Q: A lone tryptophan sits among histidines and charged side chains at this site on a bacterial DUF2188 domain-containing protein. The target sequence is: MTKRSNHHVVPHKDGWAVRRENSDRVSGTYPTQGDAIRGGREISKNQRTELVIHRPNGQIREKDSHGNDPSPPKG

The binder is an antibody Fv that starts as: VH: QVQLQESGPGLVKPSETLSLTCTVSGGFSSNAYWSWIRQPPGKGLEWIGYILGKDTTIYNPSLKSRVTISVDTSKKQFSLKLSSVTAADTAVYYCARLPTSPEESSKQIWGQGTMVTVSS VL: QSALTQPASVSGSPGQSITISCTGTSSDFGDLDDASWYQQHPGKAPKFMIYDVSKRASGVSNRFSGSKSGNTASLTISGLQAEDEADYYCSSSNSNNRIAFGGGTKLTVL

Folding the sequences together gives this model.
Amino acid sequence: MTKRSNHHVVPHKDGWAVRRENSDRVSGTYPTQGDAIRGGREISKNQRTELVIHRPNGQIREKDSHGNDPSPPKG
Amino acid sequence: QVQLQESGPGLVKPSETLSLTCTVSGGFSSNAYWSWIRQPPGKGLEWIGYILGKDTTIYNPSLKSRVTISVDTSKKQFSLKLSSVTAADTAVYYCARLPTSPEESSKQIWGQGTMVTVSS
Amino acid sequence: QSALTQPASVSGSPGQSITISCTGTSSDFGDLDDASWYQQHPGKAPKFMIYDVSKRASGVSNRFSGSKSGNTASLTISGLQAEDEADYYCSSSNSNNRIAFGGGTKLTVL
Repeated sequence: MTKRSNHHVVPHKDGWAVRRENSDRVSGTYPTQGDAIRGGREISKNQRTELVIHRPNGQIREKDSHGNDPSPPKG
Repeated sequence: QVQLQESGPGLVKPSETLSLTCTVSGGFSSNAYWSWIRQPPGKGLEWIGYILGKDTTIYNPSLKSRVTISVDTSKKQFSLKLSSVTAADTAVYYCARLPTSPEESSKQIWGQGTMVTVSS
Repeated sequence: QSALTQPASVSGSPGQSITISCTGTSSDFGDLDDASWYQQHPGKAPKFMIYDVSKRASGVSNRFSGSKSGNTASLTISGLQAEDEADYYCSSSNSNNRIAFGGGTKLTVL
């Protein structure tokens, strides 16, 4: 089965994580939201899916199609 | 549609563990924030924490050392354990489902709440 | 004390408009971009009313509106009705991935 699912940047423990939609487990963990967005963008670009970015309260902050985040990763 | 029901003992002795279960009917998905909130009598709301999926837990720092939230997907339930309770933990406890999809952002589902009294 | 400050009570007459404020510190809450509002009638669970400052939750009357200025979010209720008498709580997340509620405001409709 193909696994072209959207990914989510969510709060996780002391930092942030990337989680595939409908997965019980995170795909990767990161110390900051910026790092998680960069990691999730790579996945969403490769799969041509959307990256859904959450606020700490769980509400959606923004949706990034194919990793088109206007703040590109740099460190 | 999706409905939530709190259950558990209404009376807990000091120093023991408060244990509550929220049963989800109508649909259970790892794509929701399964949350606990409490309200002491005559006082305001206090967020306790949530779980997303099986491994993403965030707790109120004031309760973090005493709180565990877990999920049992096979039973369509999530639970709250609060250890070492005192009279200050007497409250109505609510479970709630907060959505993770943009299309559902306008919705939250709350249980009716269950009163838990901590008394000897 | 609550980290988000609300007045303890407000009152108004049927047909009037009232505003409930919710103030946080910028160091803890930023600009309240995720401010939410809940209505709670006695003996009932809170009802989700407003999210993302100004978006109405499903089924909420357009008499309820939200806004913010600086570190203060506001809930405005126009055309007050008797059933609007309830407690109102604001909520926002803070810089440490915490979620906070305001202390609540009791609205009385006279």

How do the two meet?

A: The structures and binding verdicts here all come from computation, not experiment. H: and L: mark the heavy and light chains, each numbered sequentially, and unprefixed residues are the target's. The heavy chain reaches V10, H12, R19, N22, D24 and H54, while the light chain meets the stretch from R55 to Q59. Each variant is compared with the parent, the best design so far.

Q: What does H:S105K do in CDR-H3?

A: Predicted binding is much weaker. The serine only grazes I60, and with lysine the complex cannot be placed reliably. A long, charged side chain may be hard to fit there, but there are no dependable contacts to confirm it.

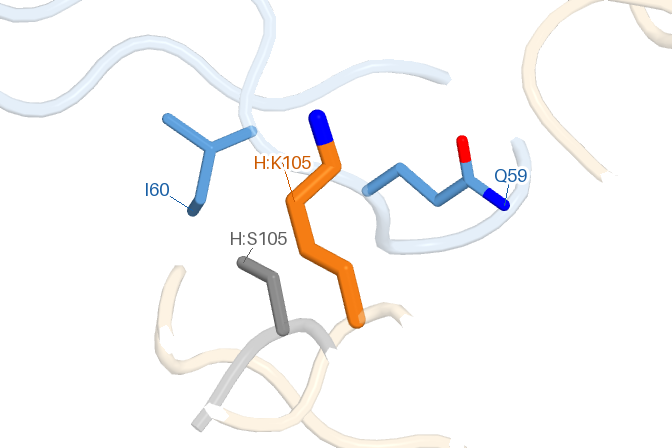
H:S105K near Q59 and I60, with the old side chain gray, the new one orange and target residues blue. The close-ups each come from a single predicted structure, whose polar contacts are dashed; the text follows the consensus of the predictions, so the two can differ.

Q: And L:Y51F, in the framework?

A: Predicted binding is essentially unchanged. Either ring just brushes Q59, so the hydroxyl seems to add little. The parent keeps tyrosine.

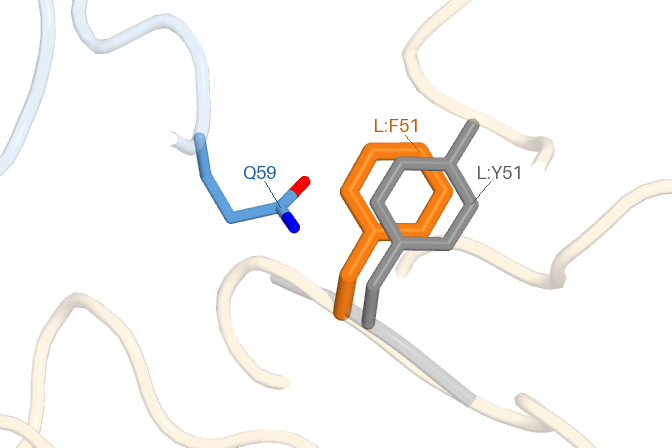
L:Y51F beside Q59.

Q: What about H:S101L in CDR-H3?

A: Predicted binding is stronger, and this becomes the parent. Serine hardly reaches I60, whereas leucine rests against E21, plausibly covering the nonpolar stem of that glutamate. Elsewhere, L:D52 gains a hydrogen bond to Q59 and L:N97 one to the G15 backbone, though H:S30 loses some contact with S23 and D24.

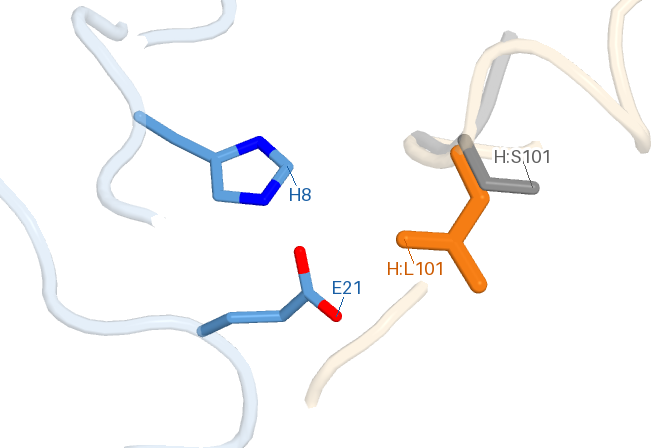
H:S101L with H8 and E21.

Q: How does H:N31D fare in CDR-H1?

A: It leaves predicted binding about level and is not kept. Aspartate forms a salt bridge with R19, but sits near the like charge of E21 and gives up the hydrogen bond to the N22 side chain. H:D55 also loses its own bridge to R19, so gains and losses may cancel.

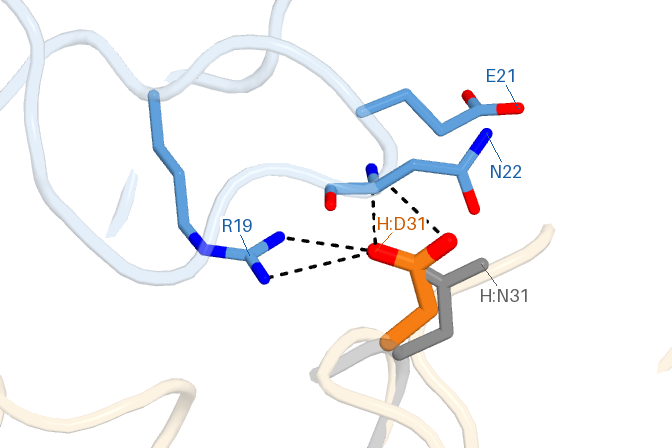
H:N31D among R19, E21 and N22.

Q: What happens with L:S93M in CDR-L3?

A: Predicted binding is far weaker. Serine nestles against P56 and N57, while methionine lies against R55 and P56. Hydrogen bonds from L:S36 and L:D52 to Q59 disappear, suggesting that the extra bulk unseats this target loop.

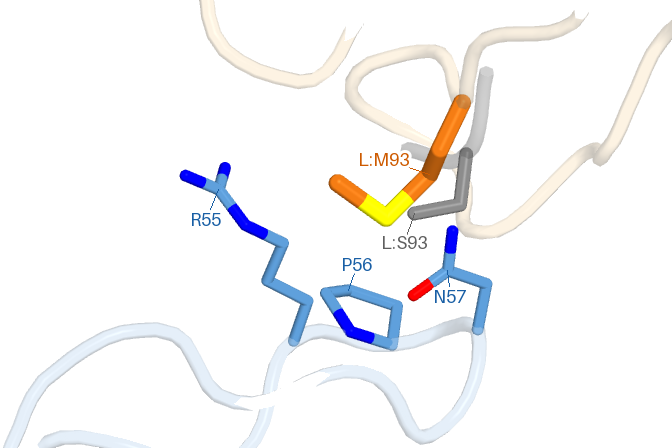
L:S93M facing R55, P56 and N57.

Q: And L:N97V, in the same loop?

A: The result is weaker predicted binding. Valine cannot replace asparagine's hydrogen bond to the G15 backbone, and only skims P11, W16 and P56. Bonds from L:D34 to N57 and L:D52 to Q59 also go, so the cost may be spread across the light chain.

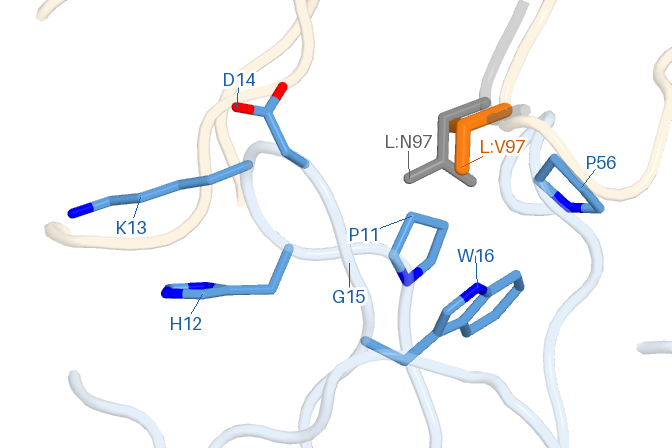
L:N97V near P11, G15, W16 and P56.

Q: What does L:S93R give?

A: Much weaker predicted binding, with no trustworthy model of the complex. Arginine would bring positive charge near R55, but the neutral methionine also fares badly. The simpler inference is that the space beside P56 and N57 suits a small residue.

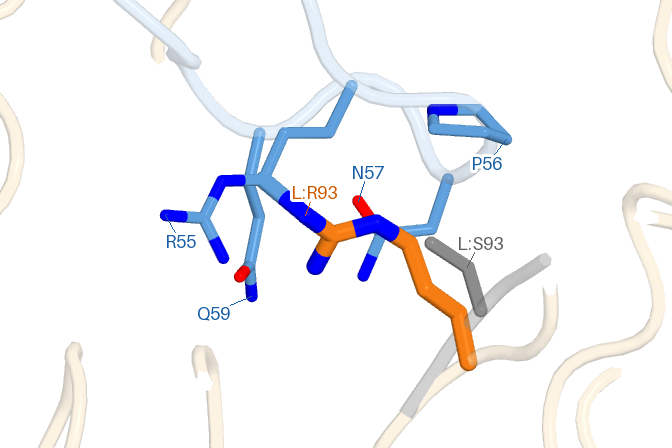
L:S93R with R55, P56, N57 and Q59.

Q: How about H:L52K in CDR-H2?

A: Predicted binding is sharply weaker, and no reliable arrangement emerges. Leucine lies against V10 and R19, with its backbone hydrogen-bonded to R19. Lysine would put a charge against a hydrophobic valine and next to a positive arginine, probably a poor match for both.

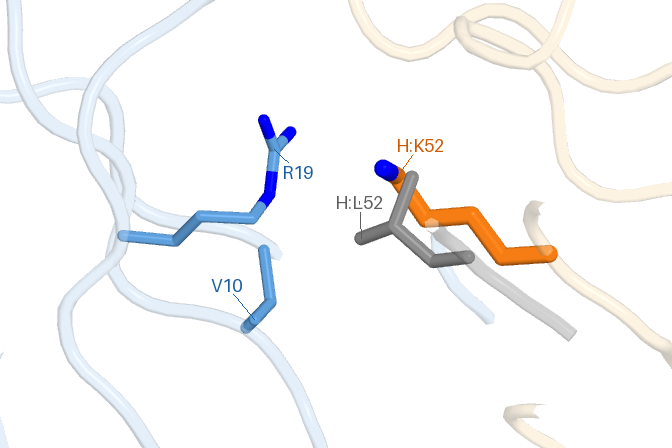
H:L52K beside V10 and R19.

Q: What comes of H:L101I + L:D34A?

A: Together they make predicted binding weaker. Isoleucine, which branches closer to the backbone, loses leucine's contact with E21 and finds no lasting substitute. In CDR-L1, alanine still touches R55 but bonds to N57 through its backbone, having no carboxylate. Either change could be responsible.

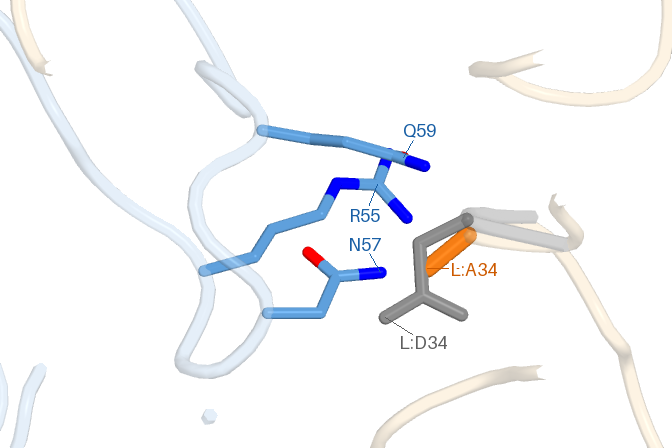
L:D34A with R55, N57 and Q59.

Q: And the charge reversal H:K107E?

A: Predicted binding stays about the same, and so does the parent. Neither side chain at this CDR-H3 position keeps in touch with the target, which probably explains the indifference.

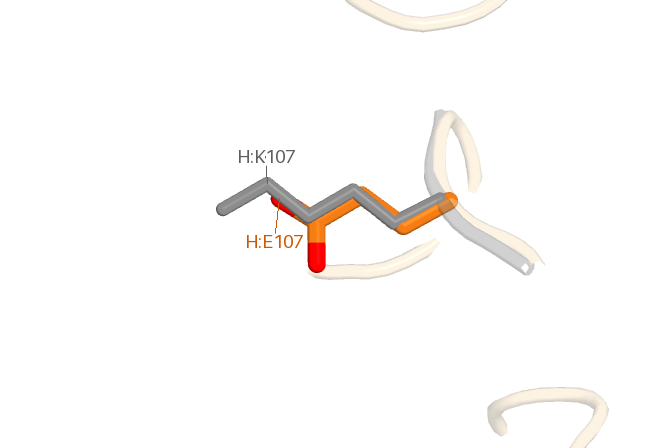
H:K107E, with no target residue near enough to draw.

Q: What does L:Y51K do?

A: Predicted binding is weaker. Tyrosine brushes Q59, and lysine brushes Q59 and I60, which explains little. Farther off, L:D34 gains a salt bridge with R55, but CDR-H2 loses contacts with R19, D24 and R25. Since phenylalanine is tolerated, the ring may help position the binder indirectly.

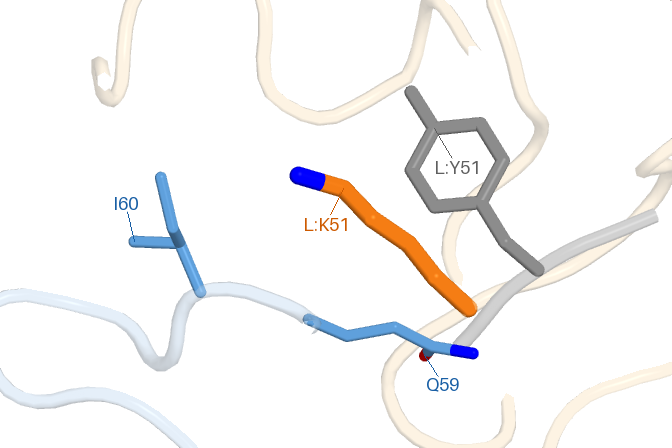
L:Y51K near Q59 and I60.

Q: What about H:I58F in CDR-H2?

A: Here predicted binding comes out weaker. Isoleucine lies along P11, H12 and K13. Phenylalanine keeps P11 but reaches P56 instead, and L:N97 loses its bond to G15. The rigid ring may be too bulky for this spot.

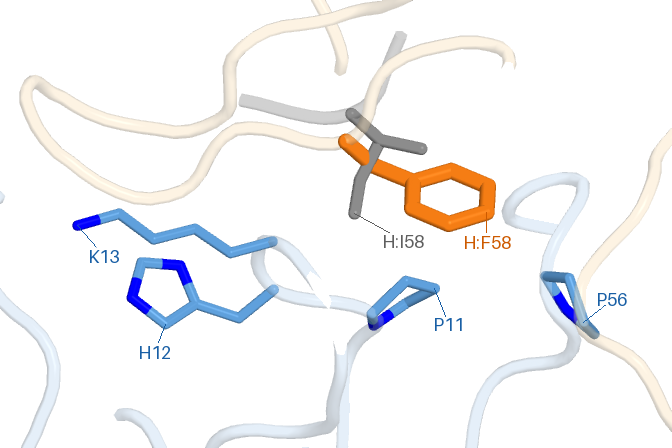
H:I58F with P11, H12, K13 and P56.

Q: And L:D33W in CDR-L1?

A: Predicted binding is again weaker. Both residues make only glancing contact with R55, so the large ring gains little surface, and L:D52 loses its bond to Q59. Removing a negative charge near the arginine might matter, but the contacts leave the cause open.

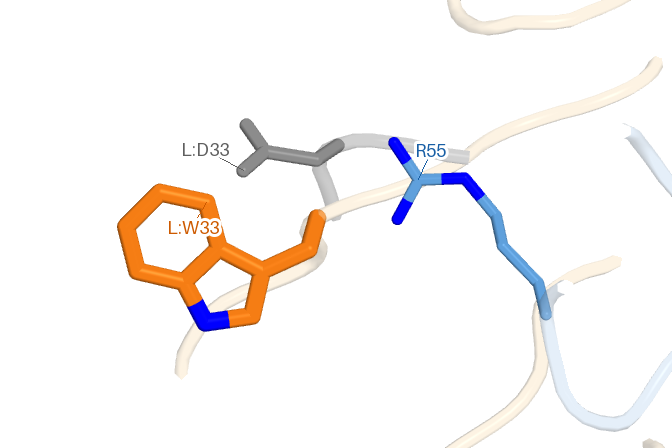
L:D33W beside R55.

Q: How does H:Y33F + H:T100M turn out?

A: The pair gives stronger predicted binding and is carried forward. In CDR-H1, phenylalanine gives up tyrosine's hydrogen bond to H54 but stays against H54 and G58. In CDR-H3, methionine keeps threonine's contact with H54 and extends to H8, while H:P102 now meets I60. Broader nonpolar contact may outweigh the lost bonds, which include that from L:N97 to G15. Neither change can be credited alone.

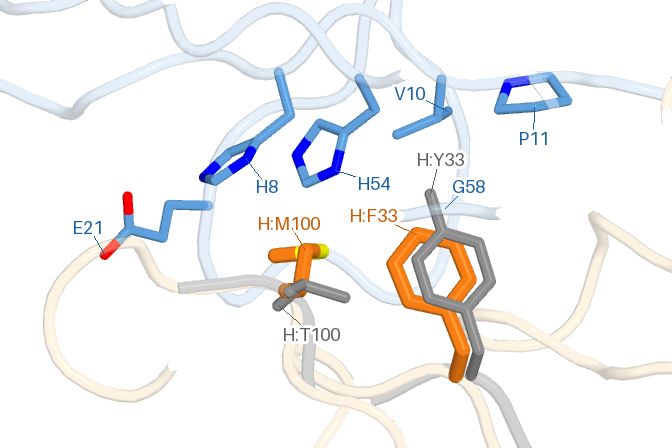
H:Y33F + H:T100M with H8, V10, H54 and G58.

Q: What happens with H:I58L?

A: Predicted binding is stronger, making this the new parent. Leucine keeps only P11, letting go of H12 and K13. Around it, H:F33 reaches V10, H:T56 settles against R19, and the H:D55 backbone bonds to H12, while other contacts lapse, including H:M100 with H54. Phenylalanine also leaves H12 and K13, so the difference may be that leucine's slimmer shape lets its neighbors reseat.

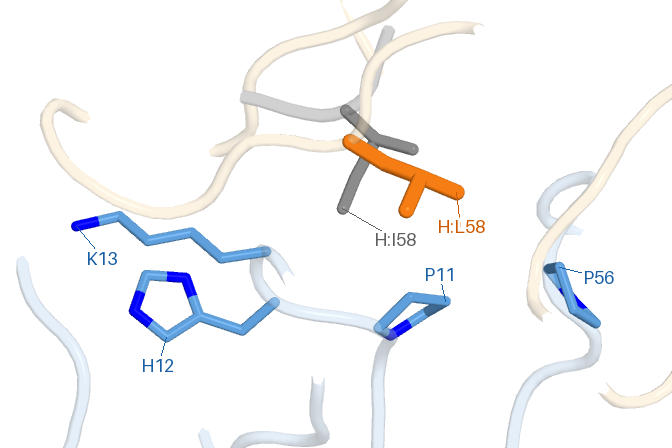
H:I58L with P11, H12, K13 and P56.

Q: And H:S30T + L:Y51V?

A: Predicted binding is weaker for this combination. In CDR-H1, serine's hydrogen bonds to the N22 and S23 backbone give way to threonine simply leaning on S23 and D24. Valine sits closer against Q59 than tyrosine does, but removes the ring. Either the lost bonds or the lost ring could account for the result.

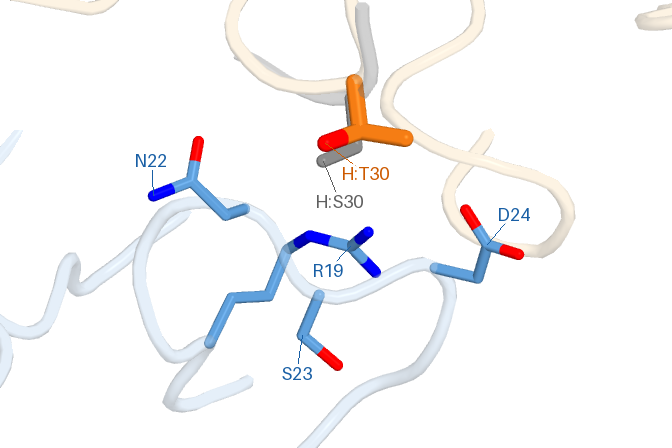
H:S30T near R19, N22, S23 and D24.

Q: What does H:T56Q do in CDR-H2?

A: It yields weaker predicted binding. Glutamine preserves threonine's contacts with H12 and R19, hydrogen bond included, and adds V26. However, backbone bonds from H:K54 to D24 and H:D55 to H12 are lost. The longer side chain may nudge the loop out of register.

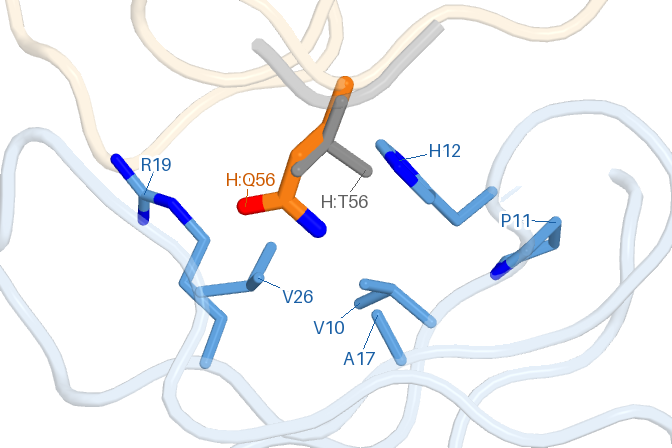
H:T56Q among H12, R19 and V26.

Q: What about H:K54S + H:L101S?

A: Predicted binding is far weaker. In CDR-H2, serine still hydrogen-bonds to D24 but lacks lysine's salt bridge and close packing. In CDR-H3, the return to serine abandons E21, and H:S30 also loses its bonds to the N22 and S23 backbone. Undoing H:S101L probably costs something, given its earlier benefit, but the share due to H:K54S is unknown.

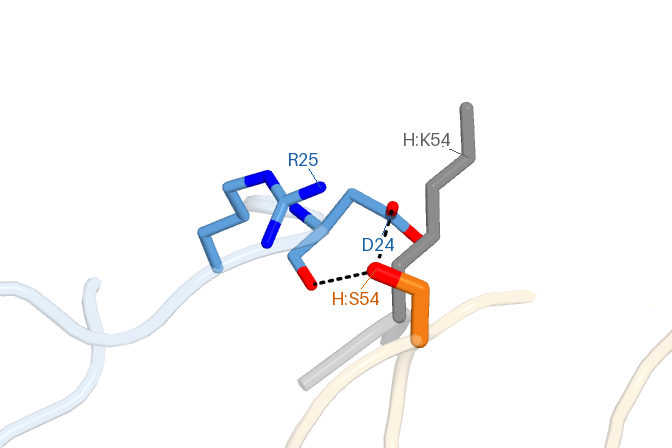
H:K54S beside D24 and R25.

Q: Which design comes out best overall?

A: The one carrying H:Y33F + H:I58L + H:T100M + H:S101L. Its predicted binding is far stronger than that of the start, and its interface is modelled with confidence. Its sequence is: VH: QVQLQESGPGLVKPSETLSLTCTVSGGFSSNAFWSWIRQPPGKGLEWIGYILGKDTTLYNPSLKSRVTISVDTSKKQFSLKLSSVTAADTAVYYCARLPMLPEESSKQIWGQGTMVTVSS VL: QSALTQPASVSGSPGQSITISCTGTSSDFGDLDDASWYQQHPGKAPKFMIYDVSKRASGVSNRFSGSKSGNTASLTISGLQAEDEADYYCSSSNSNNRIAFGGGTKLTVL

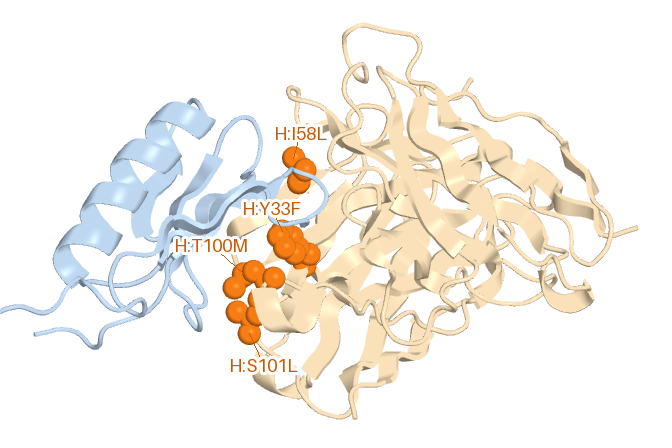
The whole final complex, with the target pale blue, the binder pale orange and side chains that differ from the start as orange spheres.

Q: So what does this target want from a binder?

A: The predictions favor well-shaped nonpolar side chains on the heavy chain: H:L52 against V10 and R19, H:L58 against P11, and H:L101 against E21. H:F33 over V10, H54 and G58 and H:M100 against H8 are supported as a pair.

Polar contacts surround these. H:S30 and H:N31 bond to the loop at N22, H:K54 pairs with D24, and H:D55 and the compact H:T56 engage R19. On the light chain, a small L:S93 leaves room for P56 and N57, L:D34 and L:S36 bond to N57 and Q59, and asparagine is preferred to valine at L:97, near W16. Several of these roles rest on modelled contacts rather than isolated changes.

The predictions argue against lysine at H:52, H:105 or L:51, long side chains at L:93 or H:56, and aromatic bulk at H:58 or L:33. A new salt bridge or extra contact seems to offer little when it disturbs the bonds already holding the target's loops.